The starting design was an 82-residue helical minibinder directed at a nitroreductase from Nocardia.

Target sequence: MALYRRTNGRVGGHLPAWPDARILLLDHVGAKSGTHRTSPLMYHADGDLIAVAASKAGQPTHPAWFHNLKANPDTTIRIGARSHPVRARVATDAERNLLWPKFIEFFPSYDFYQRHAGNRTIPIVILMLV

Starting binder sequence: QEKIDLEELVSGIDFDDEKMLAKIAKKLFKLAKSLAARSGGASSDSFEEFLKALQDSDIDFDLEDVVDILLHMADYLERKLQ

The binder's fourth helix lay across the target, with Asp65 hydrogen-bonded to target Ser39, Ile69 against target Ile23, Pro40, Leu41 and Met42, and His72 among target Met42, Tyr110 and Tyr113. On one side, Glu7 of the first helix packed against target Phe112 and formed a salt bridge with target Arg115. On the other, the third helix met target Pro16, Trp18 and Ile23, and the following loop ran along target Arg37 and Thr38. All structures and outcomes described here came from computational prediction, not from experiment.

## Mutant 1

Arginine in place of Glu7, with threonine in place of Ile59, was predicted to weaken binding greatly. No reliable pose emerged. Arginine would put a positive charge beside target Arg115, and threonine would offer less nonpolar surface to target Gly13 and Thr38, so either could have contributed.

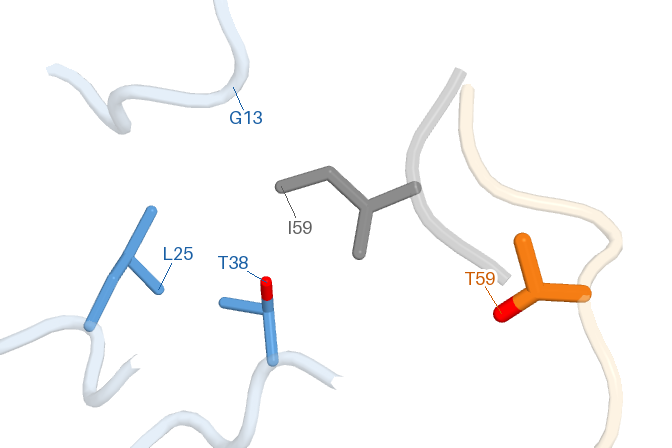
Threonine (orange) in place of Ile59 (gray), overlaid on the earlier pose near target Gly13, Leu25 and Thr38 (blue). Each close-up shows one of several predicted models, with close polar atoms joined by dashes; a bond that most other predictions lack is treated as absent in the text.

## Mutant 2

With tyrosine in place of Glu7 and leucine in place of His72, predicted binding fell sharply. The binder could not be placed with confidence. Tyrosine cannot form the salt bridge to target Arg115, while leucine removed a polar group near target Tyr110 and Tyr113; their effects were not separable.

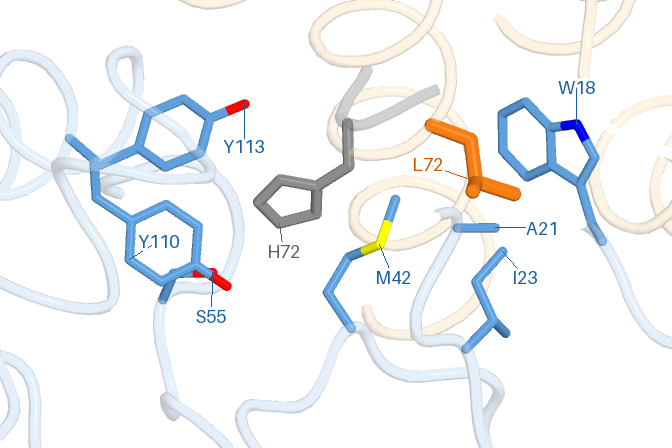
Leucine in place of His72, overlaid on the earlier pose near target Met42, Tyr110 and Tyr113.

## Mutant 3

Valine in place of Ile59 left predicted binding essentially unchanged. The shorter side chain lost target Gly13 but kept target Thr38, and in a shifted pose binder His72 hydrogen-bonded to target Tyr110. A smaller branched hydrophobe apparently sufficed in this loop. The starting design remained the current lead.

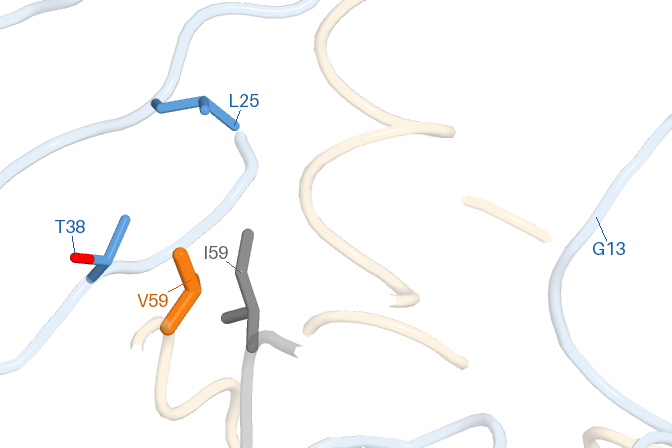
Valine in place of Ile59, with target Gly13, Leu25 and Thr38.

## Mutant 4

Tryptophan in place of Phe15 and glutamate in place of Asp68 made little difference to predicted binding and were not retained. The larger ring met the same target residues, Ala57 and Gln59. Glu68 added a hydrogen bond to target Ser55, but binder Glu64 lost its salt bridge to target Lys56, perhaps offsetting the gain.

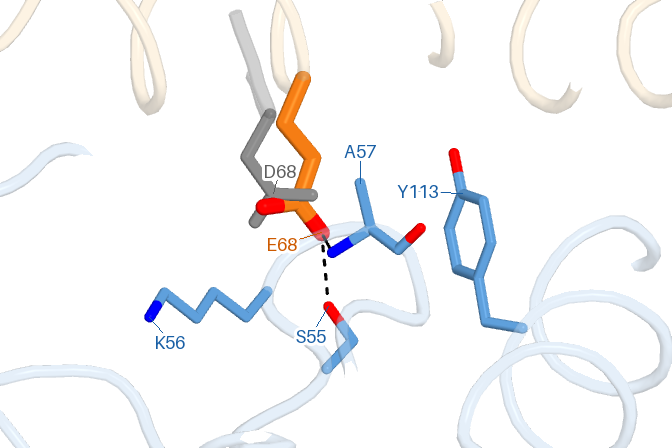
Glutamate in place of Asp68, with target Ser55, Lys56 and Ala57.

## Mutant 5

Tyrosine in place of His72 was predicted to strengthen binding, and this mutant became the current lead. The new ring kept target Met42, exchanged target Tyr110 and Tyr113 for Ala21, Ile23, Phe106 and Phe107, and hydrogen-bonded to the target's Ala21 backbone. Reaching a polar partner while covering nonpolar surface probably accounted for the gain.

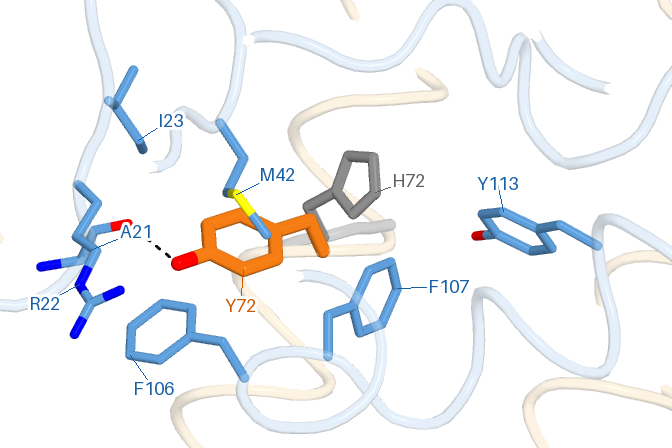
Tyrosine in place of His72, with target Ala21, Ile23, Met42, Phe106 and Phe107.

## Mutant 6

Proline in place of Glu7, together with isoleucine in place of Val10, was predicted to weaken binding severely. No dependable pose was found. Proline would remove the charge pairing with target Arg115 and could distort the first helix, while isoleucine might crowd target Phe112 and Tyr113.

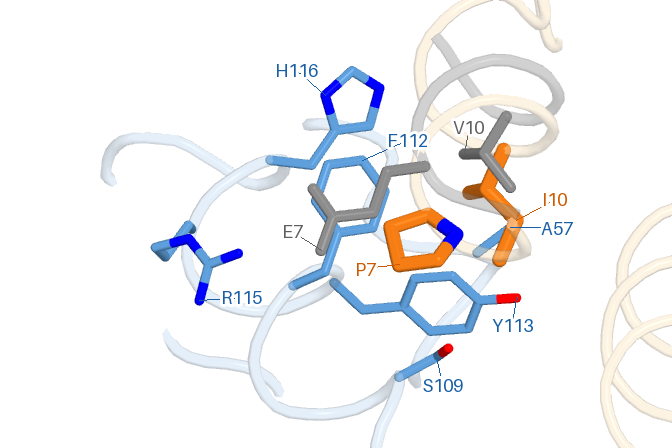
Proline in place of Glu7 and isoleucine in place of Val10, overlaid on the earlier pose near target Phe112, Tyr113 and Arg115.

## Mutant 7

Isoleucine in place of Phe47 and glutamate in place of Asp65 weakened predicted binding. Ile47 still rested on target Trp18. The longer Glu65 reached target Pro40, Leu41 and Trp65, hydrogen-bonding to Trp65 instead of Ser39. That exchange may have been unfavorable, although the loss of the aromatic ring could also have mattered.

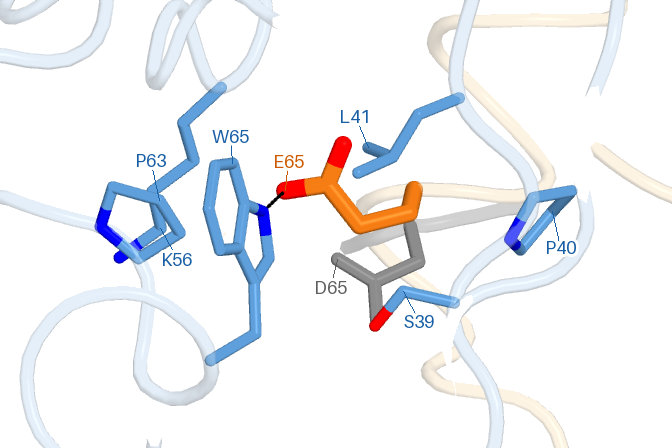
Glutamate in place of Asp65, with target Ser39, Pro40, Leu41 and Trp65.

## Mutant 8

For valine in place of Glu49 and tryptophan in place of Leu71, the prediction was much weaker binding. The pose was too uncertain to interpret. Glu49 had packed against target Pro16, whereas Leu71 had only grazed target Ala57 and Tyr113. Tryptophan may have been too bulky there, and valine is a poorer helix former than glutamate.

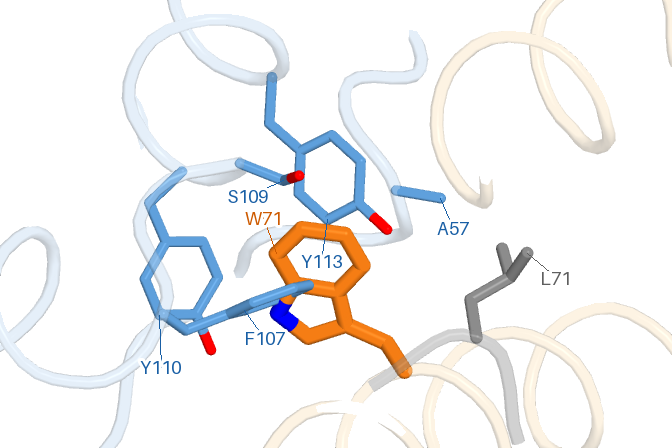
Tryptophan in place of Leu71, overlaid on the earlier pose near target Ala57 and Tyr113.

## Mutant 9

Predicted binding held steady with valine in place of Ile13 and phenylalanine in place of Tyr76. Phe76 kept its packing on target Trp18 and Asp20 but lost target Ala21, Phe106 and the hydrogen bond to the Asp20 backbone. New backbone hydrogen bonds from binder Val13 and Phe15 to target Gln59 possibly compensated. Neither substitution was kept.

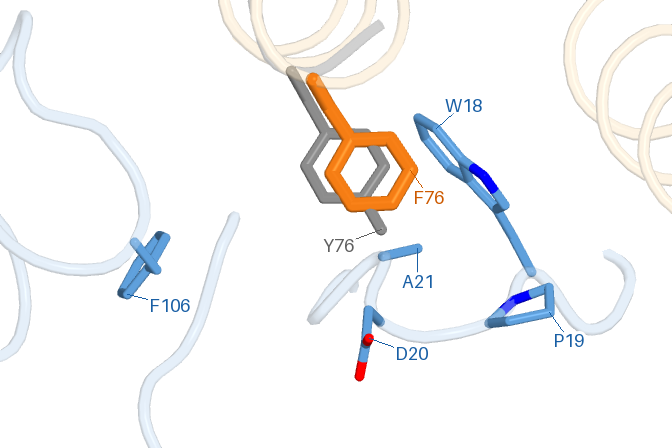
Phenylalanine in place of Tyr76, with target Trp18, Asp20, Ala21 and Phe106.

## Mutant 10

Leucine in place of Phe61, combined with glutamate in place of Asp65, was predicted to weaken binding. The pose shifted, and Leu61 retained target Thr38 but not Leu15 or Pro40. Glu65 again gave up target Ser39 for a hydrogen bond to target Trp65. Reduced packing and the displaced acid were both plausible causes.

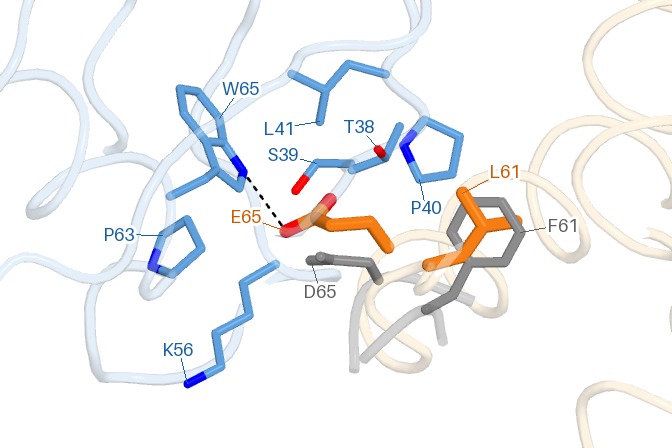
Leucine in place of Phe61 and glutamate in place of Asp65, with target Thr38, Ser39, Pro40 and Trp65.

## Mutant 11

Glycine in place of Glu7 and phenylalanine in place of Tyr72 caused a large drop in predicted binding. No credible pose remained. Glycine had no side chain for target Phe112 or Arg115, and phenylalanine lacked the hydroxyl to bond with the target's Ala21 backbone. Either loss may have been responsible.

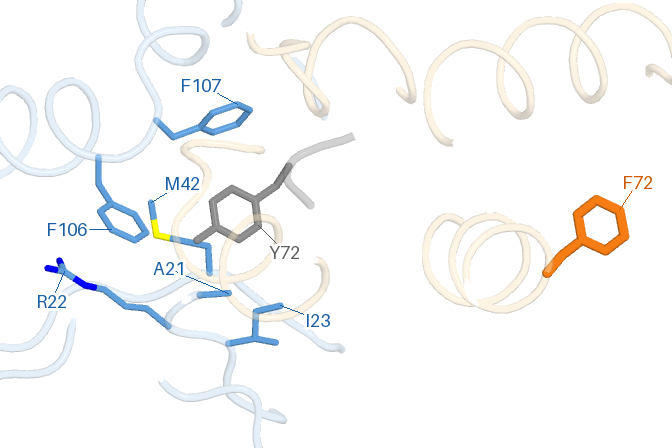
Phenylalanine in place of Tyr72, overlaid on the earlier pose near target Ala21, Met42 and Phe107.

## Mutant 12

Tyrosine in place of Phe47, with glycine in place of Asp58, was predicted to weaken binding substantially. Residue 47 lost target Trp18, neither new residue held a stable contact, and binder Asp60 lost its salt bridge to target Arg37. Asp58 had scarcely touched the target, so any effect of glycine may have come through loosening the loop.

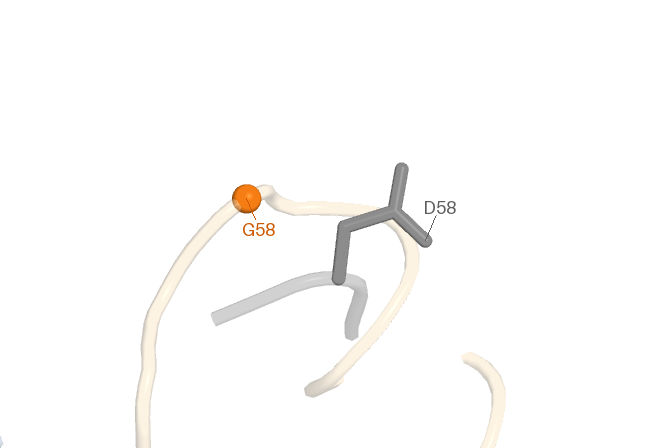
Glycine in place of Asp58, with the earlier binder overlaid on the new pose and no target residue close enough to draw.

## Mutant 13

With arginine in place of Glu7 and phenylalanine in place of Leu71, binding was predicted to be far weaker. Arg7 merely brushed target Ser109, having lost Phe112 and Arg115, consistent with charge repulsion. Phe71 packed against target Tyr113, but the pose moved and the third helix lost contacts with target Leu15, Pro16 and Trp18.

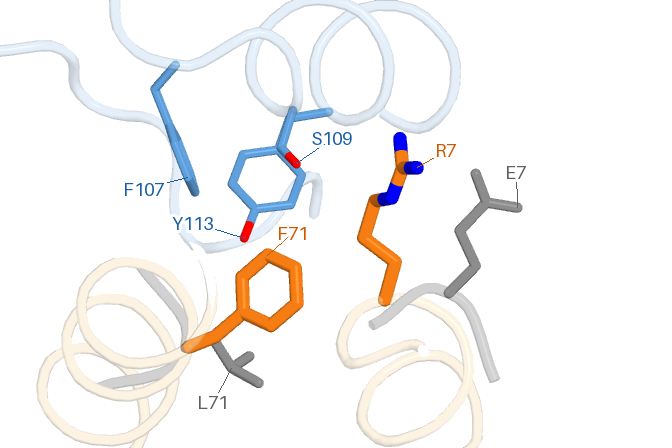
Arginine in place of Glu7 and phenylalanine in place of Leu71, with the earlier binder overlaid on the new pose near target Ser109 and Tyr113.

## Mutant 14

Isoleucine in place of Leu6 and leucine in place of Asp58 greatly weakened predicted binding. The binder had no well-defined placement. Leu6 had packed against target Phe107, while Asp58 had been only marginally near target Thr7. These contacts did not explain so large a loss.

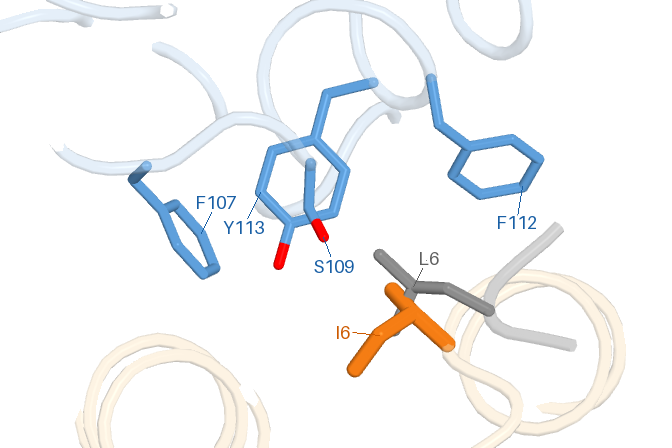
Isoleucine in place of Leu6, with target Phe107, Ser109 and Phe112.

## Mutant 15

Valine in place of Ile69 and glutamine in place of Tyr72 were predicted to strengthen binding, and both were carried forward in the current lead. Val69 preserved the packing on target Ile23, Pro40 and Leu41. Gln72 kept target Met42 and Phe107 and hydrogen-bonded to target Tyr110 rather than the Ala21 backbone. The pose shifted, bringing binder Phe47 onto target Ile23 and Met42 and letting binder Ser46 bond to the target's Ile23 backbone. The smaller side chains may jointly have made room for this arrangement.

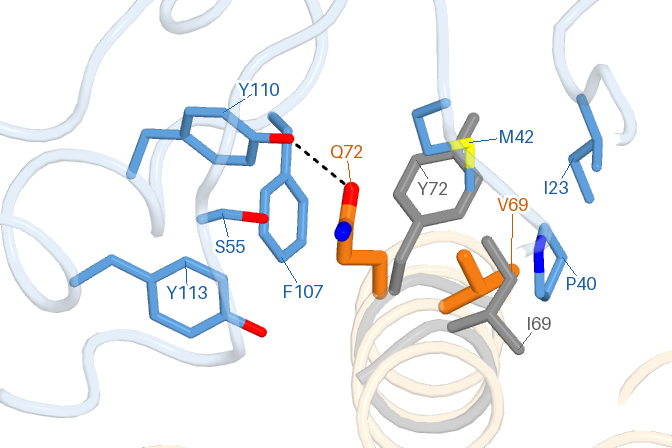
Valine in place of Ile69 and glutamine in place of Tyr72, with target Ile23, Pro40, Met42 and Tyr110.

## Mutant 16

Serine in place of Glu49 had no appreciable effect on predicted binding and was not adopted. In the current lead, Glu49 only skimmed target Gly80, and serine made no persistent contact. The position appeared to be peripheral in this pose.

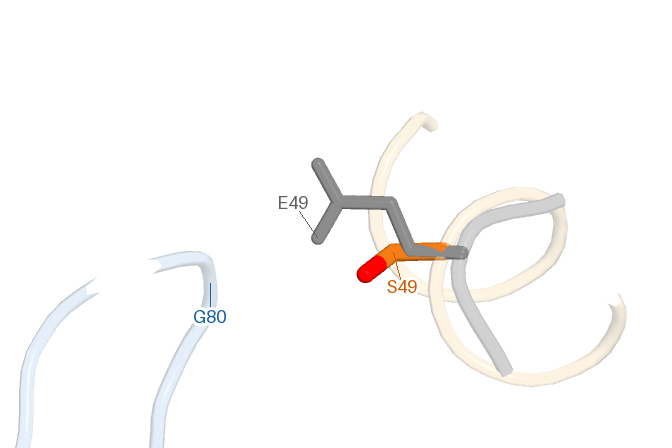
Serine in place of Glu49, with target Gly80.

## Mutant 17

Tyrosine in place of Phe47 was predicted to leave binding about the same, and the current lead stood. Both rings packed against target Ile23 and Met42, and the hydroxyl added no hydrogen bond. Tyrosine's tolerance here suggested that glycine at 58, or the earlier pose, lay behind the result for mutant 12.

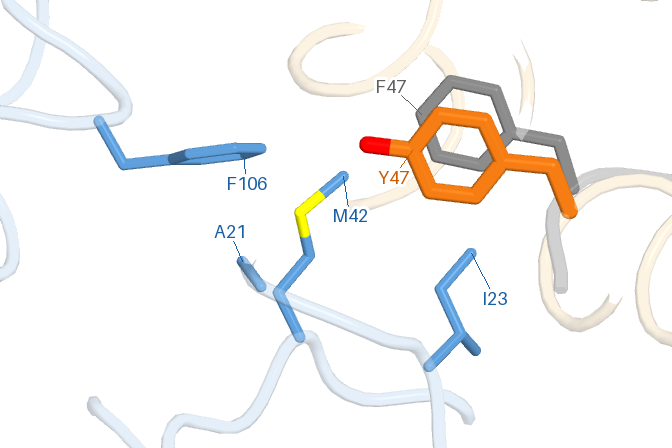
Tyrosine in place of Phe47, with target Ile23 and Met42.

## Mutant 18

Asparagine in place of Ser57 was neutral for predicted binding and was not kept. Neither side chain engaged the target consistently, so exchanging one small polar loop residue for another probably mattered little.

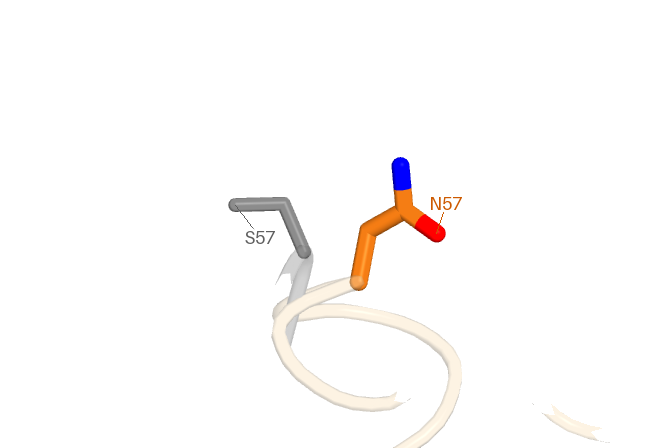
Asparagine in place of Ser57, with no target residue close enough to draw.

## Mutant 19

Leucine in place of Phe47 and glutamate in place of Asp65 were predicted to weaken binding. Leu47 lost target Met42 and hardly reached target Ile23. Glu65 once more hydrogen-bonded to target Trp65 instead of Ser39, and binder Glu64 lost its salt bridge to target Lys56. The recurring decline with Glu65 suggested an overlong side chain, although this substitution was never tested alone.

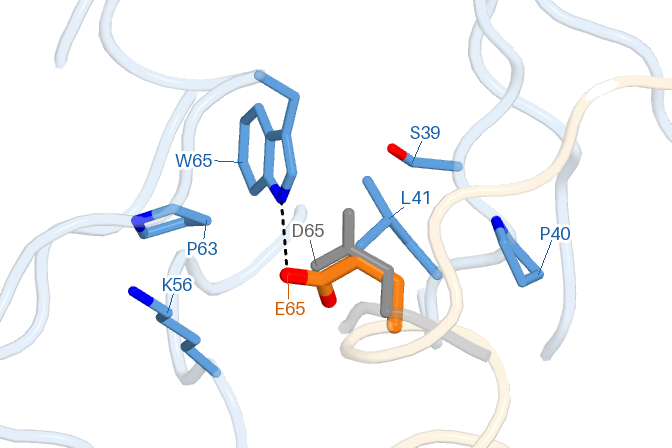
Glutamate in place of Asp65, with target Ser39, Pro40, Lys56 and Trp65.

## Final design and preferences of the target

The best design overall was mutant 15, which carried valine in place of Ile69 and glutamine in place of the original His72. It had a confidently modelled interface and was predicted to bind far more strongly than the starting design.

Final binder sequence: QEKIDLEELVSGIDFDDEKMLAKIAKKLFKLAKSLAARSGGASSDSFEEFLKALQDSDIDFDLEDVVDVLLQMADYLERKLQ

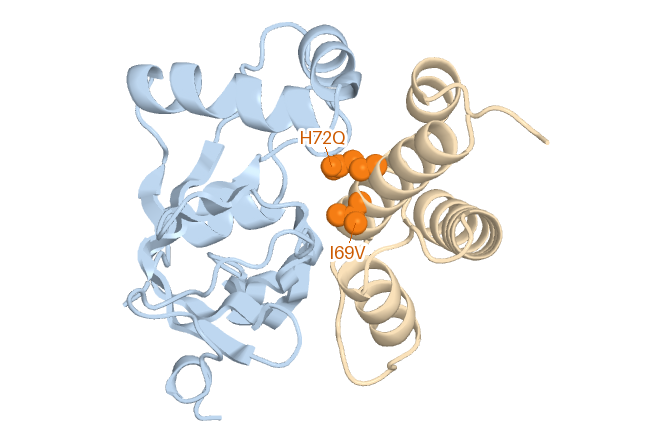
The final complex, with the target pale blue, the binder pale orange and the side chains differing from the start as orange spheres.

The predictions favored a nonpolar center over target Ile23, Pro40 and Met42, supplied by aromatic rings at binder positions 47, 50 and 61, valine at 69 and methionine at 73, with a branched hydrophobe at 59 against target Thr38. At binder position 72 they favored a side chain that could both pack and hydrogen-bond: tyrosine or, alongside Val69, glutamine.

Acidic binder residues surrounded this center, with Glu7 paired to target Arg115, Asp60 to target Arg37, Glu64 to target Lys56, and Asp65 and Asp68 hydrogen-bonded to target Ser39 and Ser55, respectively. Binder positions 49 and 57 accepted small polar replacements in the final pose.

The predictions argued against replacing Glu7 or Asp58, lengthening Asp65, enlarging Leu71, removing the rings at 47 or 61, or making position 72 purely nonpolar. Each of these cautions rested on paired substitutions, with the most repeated evidence for keeping Glu7 and Asp65.